The surface that the binder covered on its target, a tyrosine-type recombinase/integrase from Lactobacillales, was mostly helical. One helix displayed a strip of nonpolar side chains bordered by glutamates and a lysine, while nearby helices and lysine-bearing loops completed the site.

Target sequence: MWVVPLENGKFKFTERYKDDLTGKTKYASVTLTSKSKQAEKKAISILNNKIEEKENKTTIKELRFHDVLDEWFNGHSKTIRSSSIVSTKSIIKIVKDKVDKDVLISRMDVRYMQNLMNELDYSNSYLTHIKSIFNSVFDYAEKINAIANSPMPKVKINYKAKSLEDYKSTSEKYLTVDEAENLISALKSSKRVIHCGYLAEFLYLTGARYNEAAILTEGDFDFDNNTVYISGTLDRTKGYKNAIKGPTKTAQSTRVVQLTTRTMTVVKEVIEFNKLMKLARPSYADNGFIFTTKNGVPIANNAFNITCKRIAKEIGIDKTISSHIFRHTHISILAENREPMKAIMQRVGHADERITNEIYTHVTQNMKETMLHNLEKQGF

The starting design was a minibinder of 63 residues: MTIEELRELYRNFSDKKKEKLRKAYYEDREEFYRLVVEIAREHKDEESPYFMLLIFKKKIEAE

This is the structural model for those sequences.
């Protein structure tokens, strides 16, 4: 430390230090009214505090949680598919809403994180996904030395127990046979939405996912053996031409599905419909897909969902309707027929094993109770 | 056009036109589709040529 007298009669005390980030020599200074021994001691104290404060500003432990989250996601988003980016962004929005932007990641201990997770009012599935994102962000924070240890291994999700309302909720995820037949019939009776009726009936009869069916072409069908080859999904985030057929995530999602006579009739009728539309409409997009609008463009999932919801409401179906409900109904029918869970999974694909198992378990447990009641009623 | 209006339309076709449709249906399915599309255009029913196809197909097969 050295002192320089100033023209105003004051004294400038300066100390040299080495900046941790740059390795460069830097200087801190304070101006006092005296050069006495007491002023020198005061200057030493002030300068040491200034140097320590500057070093603390460059330490990683002062990072904001939101900044670490954004840094993690920027790297992570480059390694995942477009559909995963959208779902991850939705979870990040929830996380950012629950954590104040000024919160330092080093101050988020086990108690803080446990209280935060306990306050979340989401489904058990969504809670698991939210915790997974927190796990990844804190693992990254540990990797960059922003924290010494992640709090997340000691944080537990308090899962909601199954209730009578959870049991009723499962039965609302699929249609009865009567509901499904009435909805499909209503769709197919309307000249404006008959194309949605064909897709709905195909999903109902095969258990295929919307994205799997949307890319089917005539060449995917074997009309001699009554089968369909399912090998890819439509990725619409980049447009139809850039995502005509993506691979399934696993070889287990590629499959051959045996088709009933009724299903083959649906396929032949929709192909015939498309031939007429191609002849009738000069703007017909002849890209070879079979489940299309009147213009040969694959039916948009959102438009399909809106149409099915509207028609279902018109005919008195009071359930949450989406393209998934037809697949779930197919699963419920197979479960009611007592098909082995493994056989169901091979037919409908291994994606969403959790919902398939939920529906299977719900249907088969209800059948056991009804079976015993009927046996007792019959005197067996 | 309603399904009943389409049935009445077919019933009122001349025997010559019915035979033309029947011959195309069994012998040249692509010509049958063209004929159905032409009839749909004549009636300005661009929304339901498929319903017309279904009705005509059913009537022809019943004969």
């Amino acid at each position: 430390m050295w002192v320089v007298p100033l023209e105003n009669g004051k004294f400038k005390f300066t100390e040299r230090y080495k900046d941790d980030l740059t390795g460069k020599t830097k200087y801190a200074s304070v101006t006092l009214t005296s050069k006495s021994k007491q002023a020198e001691k005061k200057a030493i104290s002030i300068l040491n505090n200034k140097i320590e404060e500057k070093e603390n500003k460059t330490t990683i432990k002062e990072l904001r949680f939101h900044d670490v989250l954004d840094e993690w996601f920027n790297g992570h988003s480059k390694t995942i598919r477009s559909s995963s980016i959208v779902s991850t962004k939705s979870i990040i929005k929830i996380v950012k809403d629950k954590v104040d932007k000024d919160v330092l990641i080093s101050r988020m201990d086990v108690r803080y994180m446990q209280n935060l997770m306990n306050e979340l009012d989401y489904s058990n599935s969504y809670l698991t996904h939210i915790k997974s994102i927190f796990n990844s962000v804190f693992d990254y924070a540990e990797k960059i030395n922003a924290i010494a240890n992640s709090p997340m291994p000691k944080v537990k999700i308090n899962y909601k127990a199954k209730s009578l309302e959870d049991y009723k909720s499962t039965s609302e995820k699929y249609l009865t046979v009567d509901e499904a037949e009435n909805l499909i019939s209503a769709l197919k009776s309307s000249k404006r939405v008959i194309h949605c009726g064909y897709l709905a009936e195909f999903l109902y009869l095969t258990g295929a996912r919307y994205n799997e069916a949307a890319i089917l072409t005539e060449g995917d069908f074997d009309f001699d053996n009554n089968t369909v080859y399912i090998s890819g999904t439509l990725d619409r985030t980049k447009g139809y031409k850039n995502a005509i057929k993506g691979p399934t995530k696993t070889a287990q999602s590629t499959r051959v599905v045996q088709l009933t006579t009724r299903t083959m009739t649906v396929v032949k009728e929709v192909i015939e419909f498309n031939k007429l539309m191609k002849l009738a409409r000069p703007s017909y997009a002849d890209n070879g897909f079979i489940f299309t609008t009147k213009n040969g463009v694959p039916i948009a999932n959102n438009a399909f969902n809106i149409t099915c919801k509207r028609i279902a409401k018109e005919i008195g179906i009071d359930k949450t309707i989406s393209s998934h409900i037809f697949r779930h109904t197919h699963i419920s029918i197979l479960a009611e027929n007592r098909e082995p869970m493994k056989a169901i999974m091979q037919r409908v694909g291994h994606a969403d094993e959790r919902i398939t198992n939920e529906i299977y378990t719900h249907v088969t447990q209800n059948m056991k109770e009804t079976m015993l009641h009927n046996l007792e009623k019959q005197g067996f | 056009m309603t399904i009943e209006e389409l049935r009445e339309l077919y019933r009122n076709f001349s025997d010559k036109k019915k035979e033309k449709l029947r011959k195309a249906y069994y012998e040249d399915r692509e010509e049958f589709y063209r004929l159905v599309v032409e009839i749909a255009r004549e009636h300005k029913d661009e929304e339901s040529p498929y319903f017309m196809l279904l009705i005509f197909k059913k009537k022809i097969e019943a004969e």

Its helix 3 lay along the target stretch from E272 to A280, and its helix 4 reached from there to the region around target K191 and I194. All structures and binding effects described here were predicted by computation, not measured. Each variant was built on, and compared with, the best design up to that point, called the template.

When F51H was introduced into binder helix 4, the predicted complex was tighter. The phenylalanine had rested against target S189, S190, K191 and I194. Histidine kept those contacts and added a hydrogen bond to the backbone of target K188. A ring with polar nitrogens plausibly suited this largely polar corner, although other contacts also shifted, including the loss of a salt bridge between binder D45 and target K191. This variant became the template.

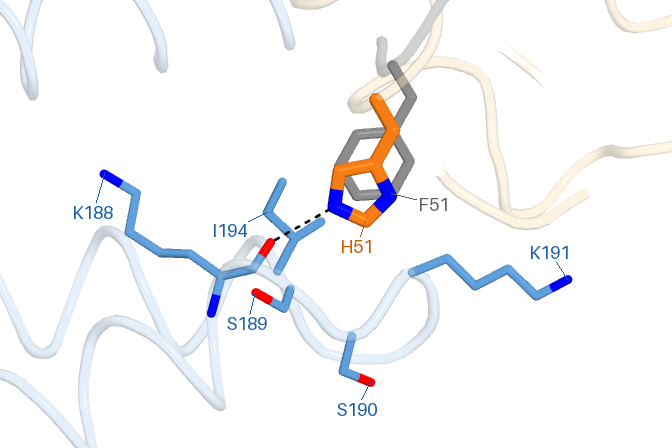
F51H beside target K188, S189, S190, K191 and I194, with the old side chain in gray, the new one in orange and target residues in blue. These views use one predicted model apiece and draw its polar contacts as dashes; the discussion ignores those that don't recur across predictions.

The Y33R variant, in helix 3, was predicted to bind far worse. Tyrosine had hydrogen-bonded to target E272 and leaned on both E272 and K275. Arginine formed a salt bridge with E272 and touched L276, but it brought a positive charge close to K275, and binder R29 lost the bridge to E272 that it had in the template. Repulsion and the missing aromatic ring may both have contributed. A new salt bridge has to be weighed against what it displaces.

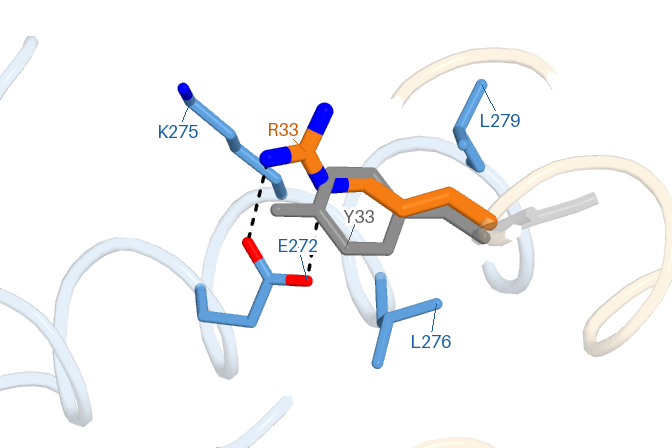
Y33R with target E272, K275, L276 and L279.

The binder was altered by K57A in helix 4, and its computed grip was greatly loosened. Lysine had formed a salt bridge with target E272, which a short, uncharged alanine cannot do. The variant could not be placed reliably on the target, so the importance of that charge pair was an inference from the template.

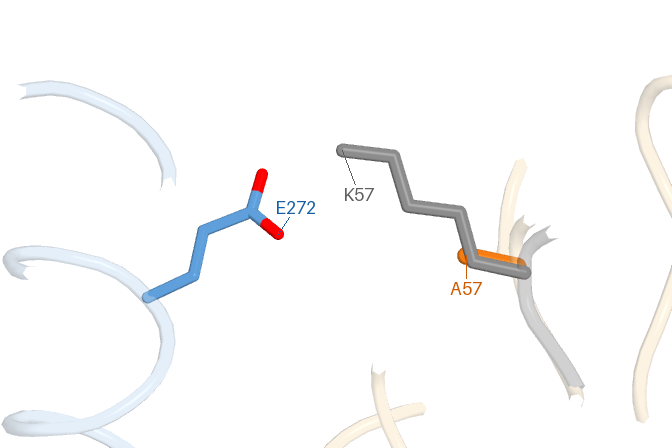
K57A with target E272.

Another change was made at that position, K57H, and the outcome was a steep decline in predicted binding. Again no dependable arrangement of the complex emerged. Histidine is polar, but it is shorter than lysine and mostly uncharged at neutral pH, so it was probably a poor partner for target E272.

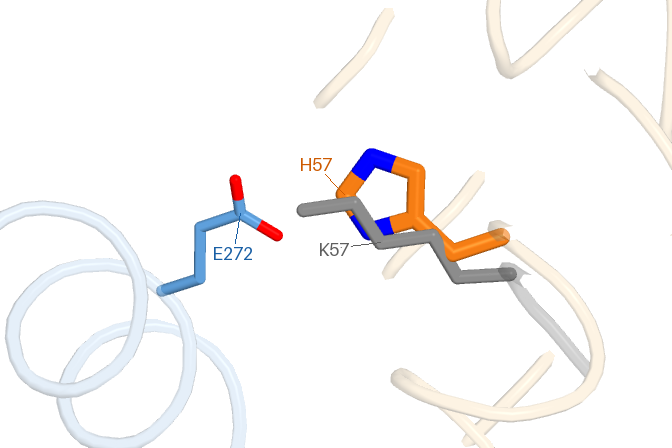
K57H with target E272.

Next came R29H in helix 3: probably a worse binder, by prediction. The arginine had also paired with target E272, whereas histidine found no lasting contact, and the hydrogen bond from binder R41 to target A280 was lost amid other shifts along the helix. A long, positive side chain seemed useful here too, though histidine cost less than it had at position 57.

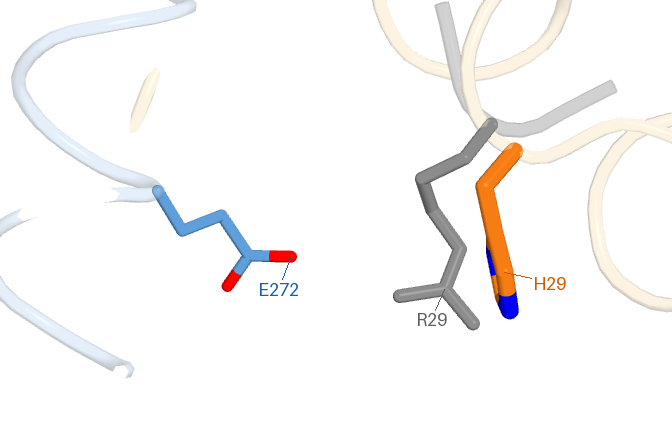
R29H with target E272.

When Y33Q was introduced, the modelled complex was much weaker. Glutamine can form hydrogen bonds, but it lacks the broad ring that tyrosine had laid against target E272 and K275. No trustworthy structure was available to inspect. Still, a large loss with a neutral side chain suggested that charge repulsion was not the whole explanation for Y33R.

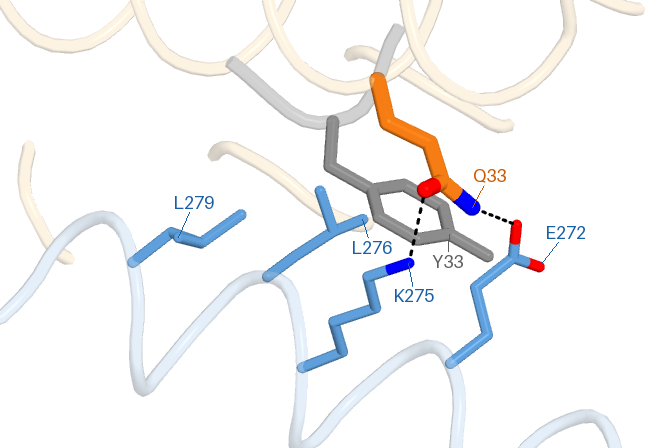
Y33Q with target E272, K275, L276 and L279.

As for the L54Y variant, in helix 4, it was expected to bind far worse. In the template, leucine had nestled against target E269 and F273. With tyrosine, the binder's position became uncertain. A longer, rigid ring may not have fitted a space that accommodated a compact, branched side chain.

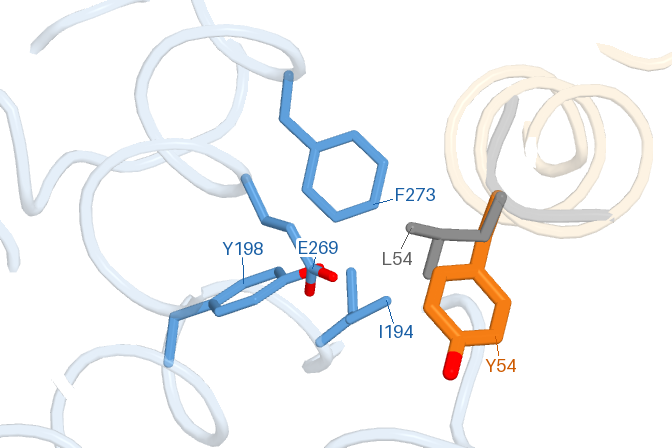
L54Y with target I194, Y198, E269 and F273.

The binder was altered by Y33N, which sharply loosened its predicted hold. As with glutamine, the docking was too uncertain to interpret. Asparagine is shorter still, and presumably could neither cover target K275 nor reach E272 as tyrosine had. Arginine, glutamine and asparagine together pointed to a need for the ring, its hydroxyl, or both.

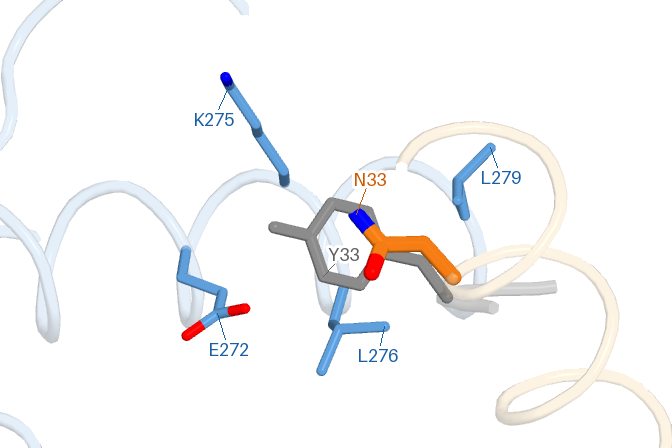
Y33N with target E272, K275, L276 and L279.

The replacement K57Q was made, and computed binding declined steeply. This time the contacts could be read: glutamine only grazed target E272, and the salt bridge was gone. Gains elsewhere, including a bridge from binder E47 to target K294, did not make up for the losses. Alanine, histidine and glutamine all lack lysine's combination of reach and positive charge, the simplest explanation for their shared outcome.

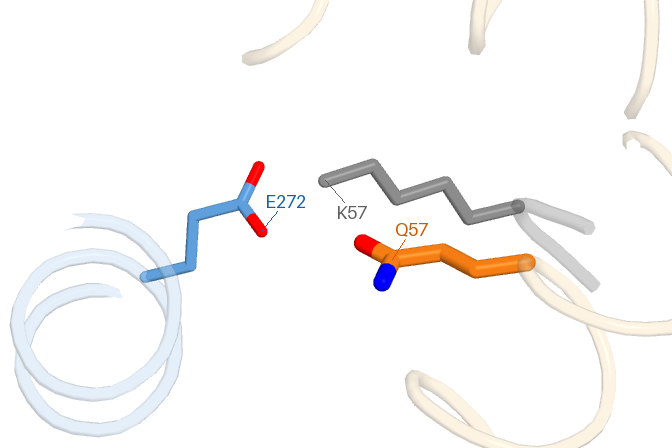
K57Q with target E272.

Then L54F: in the prediction, a much worse binder. Phenylalanine made no consistent contact where leucine had met target E269 and F273, and binder H51 lost touch with target I194. Because phenylalanine has no hydroxyl, the trouble with both aromatic replacements probably lay in the size and shape of the ring.

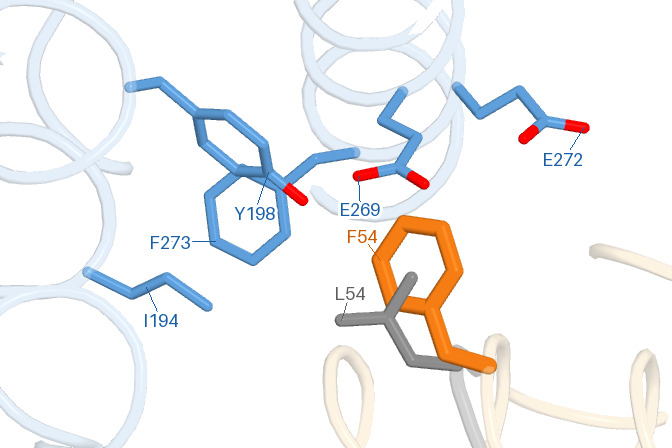
L54F with target I194, Y198, E269, E272 and F273.

When L53Y was introduced into helix 4, the predicted complex was about as tight as before. Leucine had lain against target E272, F273 and L276. Tyrosine gave up F273 but hydrogen-bonded to E272. Meanwhile, binder R29 lost its salt bridge to target E272, and binder E30 gained one to target K275. The exchanges appeared to cancel, and the template kept its leucine.

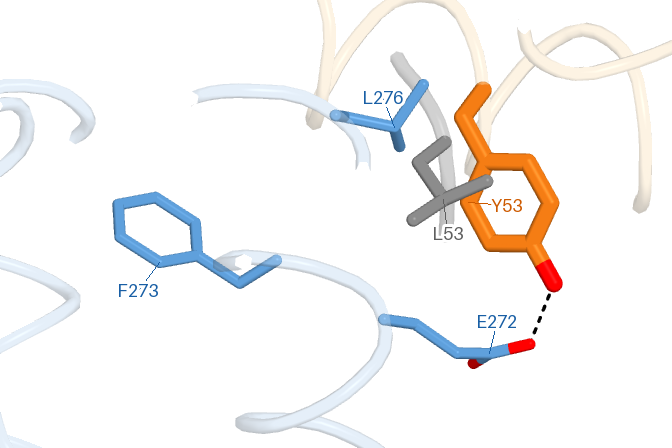
L53Y with target E272, F273 and L276.

The R34F variant, in helix 3, was computed to bind far worse. Both side chains touched target L279, so the local contact did not explain the result. Elsewhere, binder P49 lost contact with target L276, binder L54 parted from target E269, and binder R41 moved its hydrogen bond from the target backbone at A280 to L279. The binder may have sat differently, but the cause remained unclear.

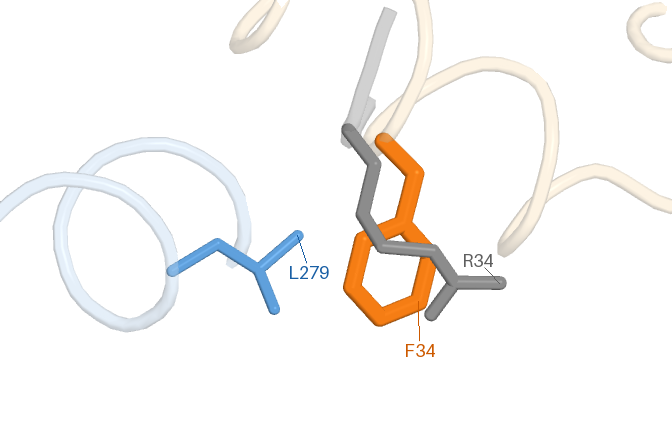
R34F with target L279.

The binder was altered by V37I in helix 3, and its predicted grip was greatly tightened. Valine had touched target L276 and A280. Isoleucine, larger by one carbon, kept both and reached L279 as well. Binder Y33 also settled against target L276 and L279, and binder E30 against L279. The extra carbon probably filled out the fit along the nonpolar strip while preserving valine's branched shape. This variant, which retained F51H, became the template.

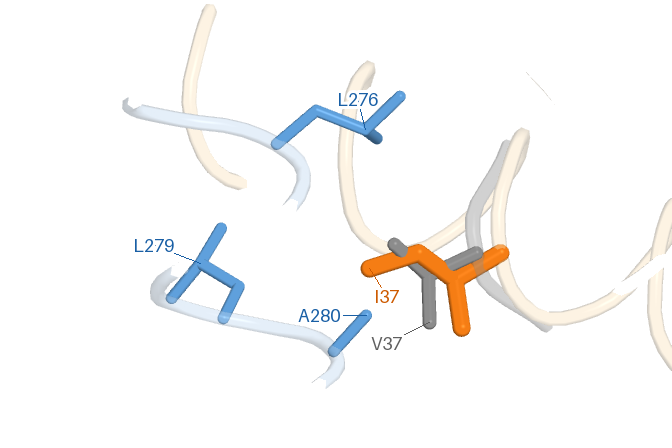
V37I with target L276, L279 and A280.

A change was made in binder helix 2, K16E, and predicted binding stayed about the same. Neither lysine nor glutamate held any persistent contact with the target, which likely explained why even a charge reversal mattered so little. It was not carried forward.

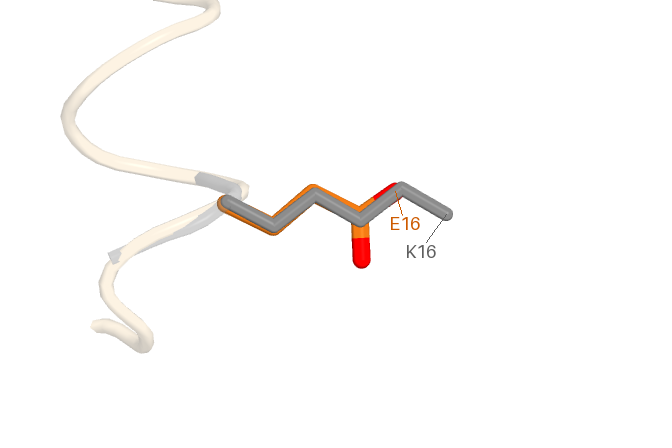
K16E, with no target residue near enough to be drawn.

Next was P49L in helix 4: probably a better binder, according to the computation. Leucine touched the same target residues as proline, L276 and M277, while binder S48 lost contact with target K191. The contacts alone thus did not account for the gain. Leucine may have covered these nonpolar partners more fully, or removing proline's backbone constraint may have let the start of the helix adjust. The replacement joined the template.

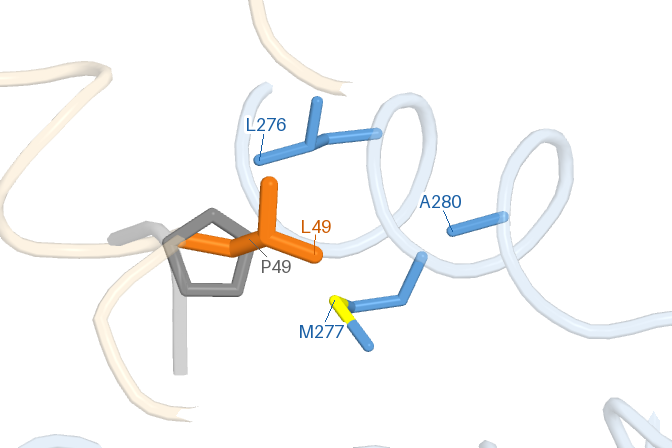
P49L with target L276, M277 and A280.

When E47Q was introduced into the loop before helix 4, the modelled complex was essentially no tighter or weaker. Both residues lay against target K191 and made a backbone hydrogen bond with target K294. Neither interaction requires a negative side chain, so the charge seemed dispensable despite the nearby lysines. The template stayed as it was.

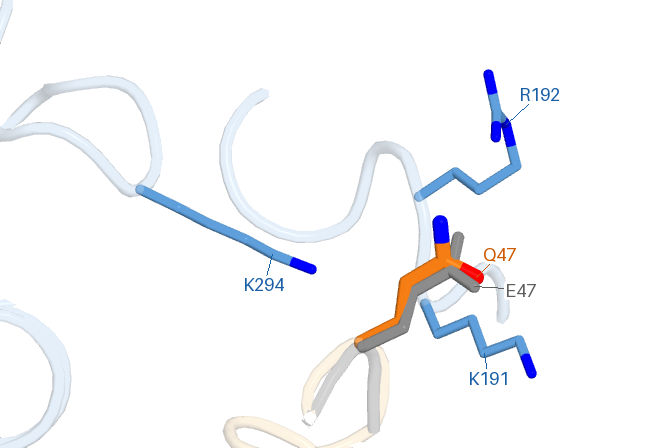
E47Q with target K191, R192 and K294.

The best design overall carried F51H, V37I and P49L. It was predicted to bind far better than the start, and its interface was modelled with confidence.

Final sequence: MTIEELRELYRNFSDKKKEKLRKAYYEDREEFYRLVIEIAREHKDEESLYHMLLIFKKKIEAE

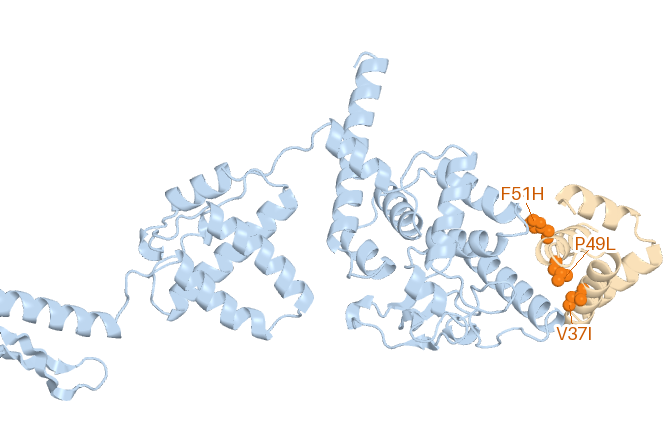
The whole final complex, with the target in pale blue, the binder in pale orange and the side chains from V37I, P49L and F51H as orange spheres.

Taken together, the predictions favored a binder that covered the target's nonpolar strip of F273, L276, M277, L279 and A280 with branched aliphatic side chains: isoleucine at binder position 37 and leucine at 49 and 54, with leucine or tyrosine at 53. Around target E272, they favored tyrosine at binder position 33 and long, positive side chains, lysine at 57 and, less critically, arginine at 29. At binder position 51 they preferred histidine, a ring able to hydrogen-bond to the target backbone at K188. Binder V36, R41 and Y50 also lined the interface but were not varied, while positions 16 and 47 tolerated the changes of charge that were tried. The replacements to avoid, by these predictions, were aromatic rings at binder position 54, phenylalanine at 34, non-aromatic polar residues at 33, and those that removed the positive charge at 57.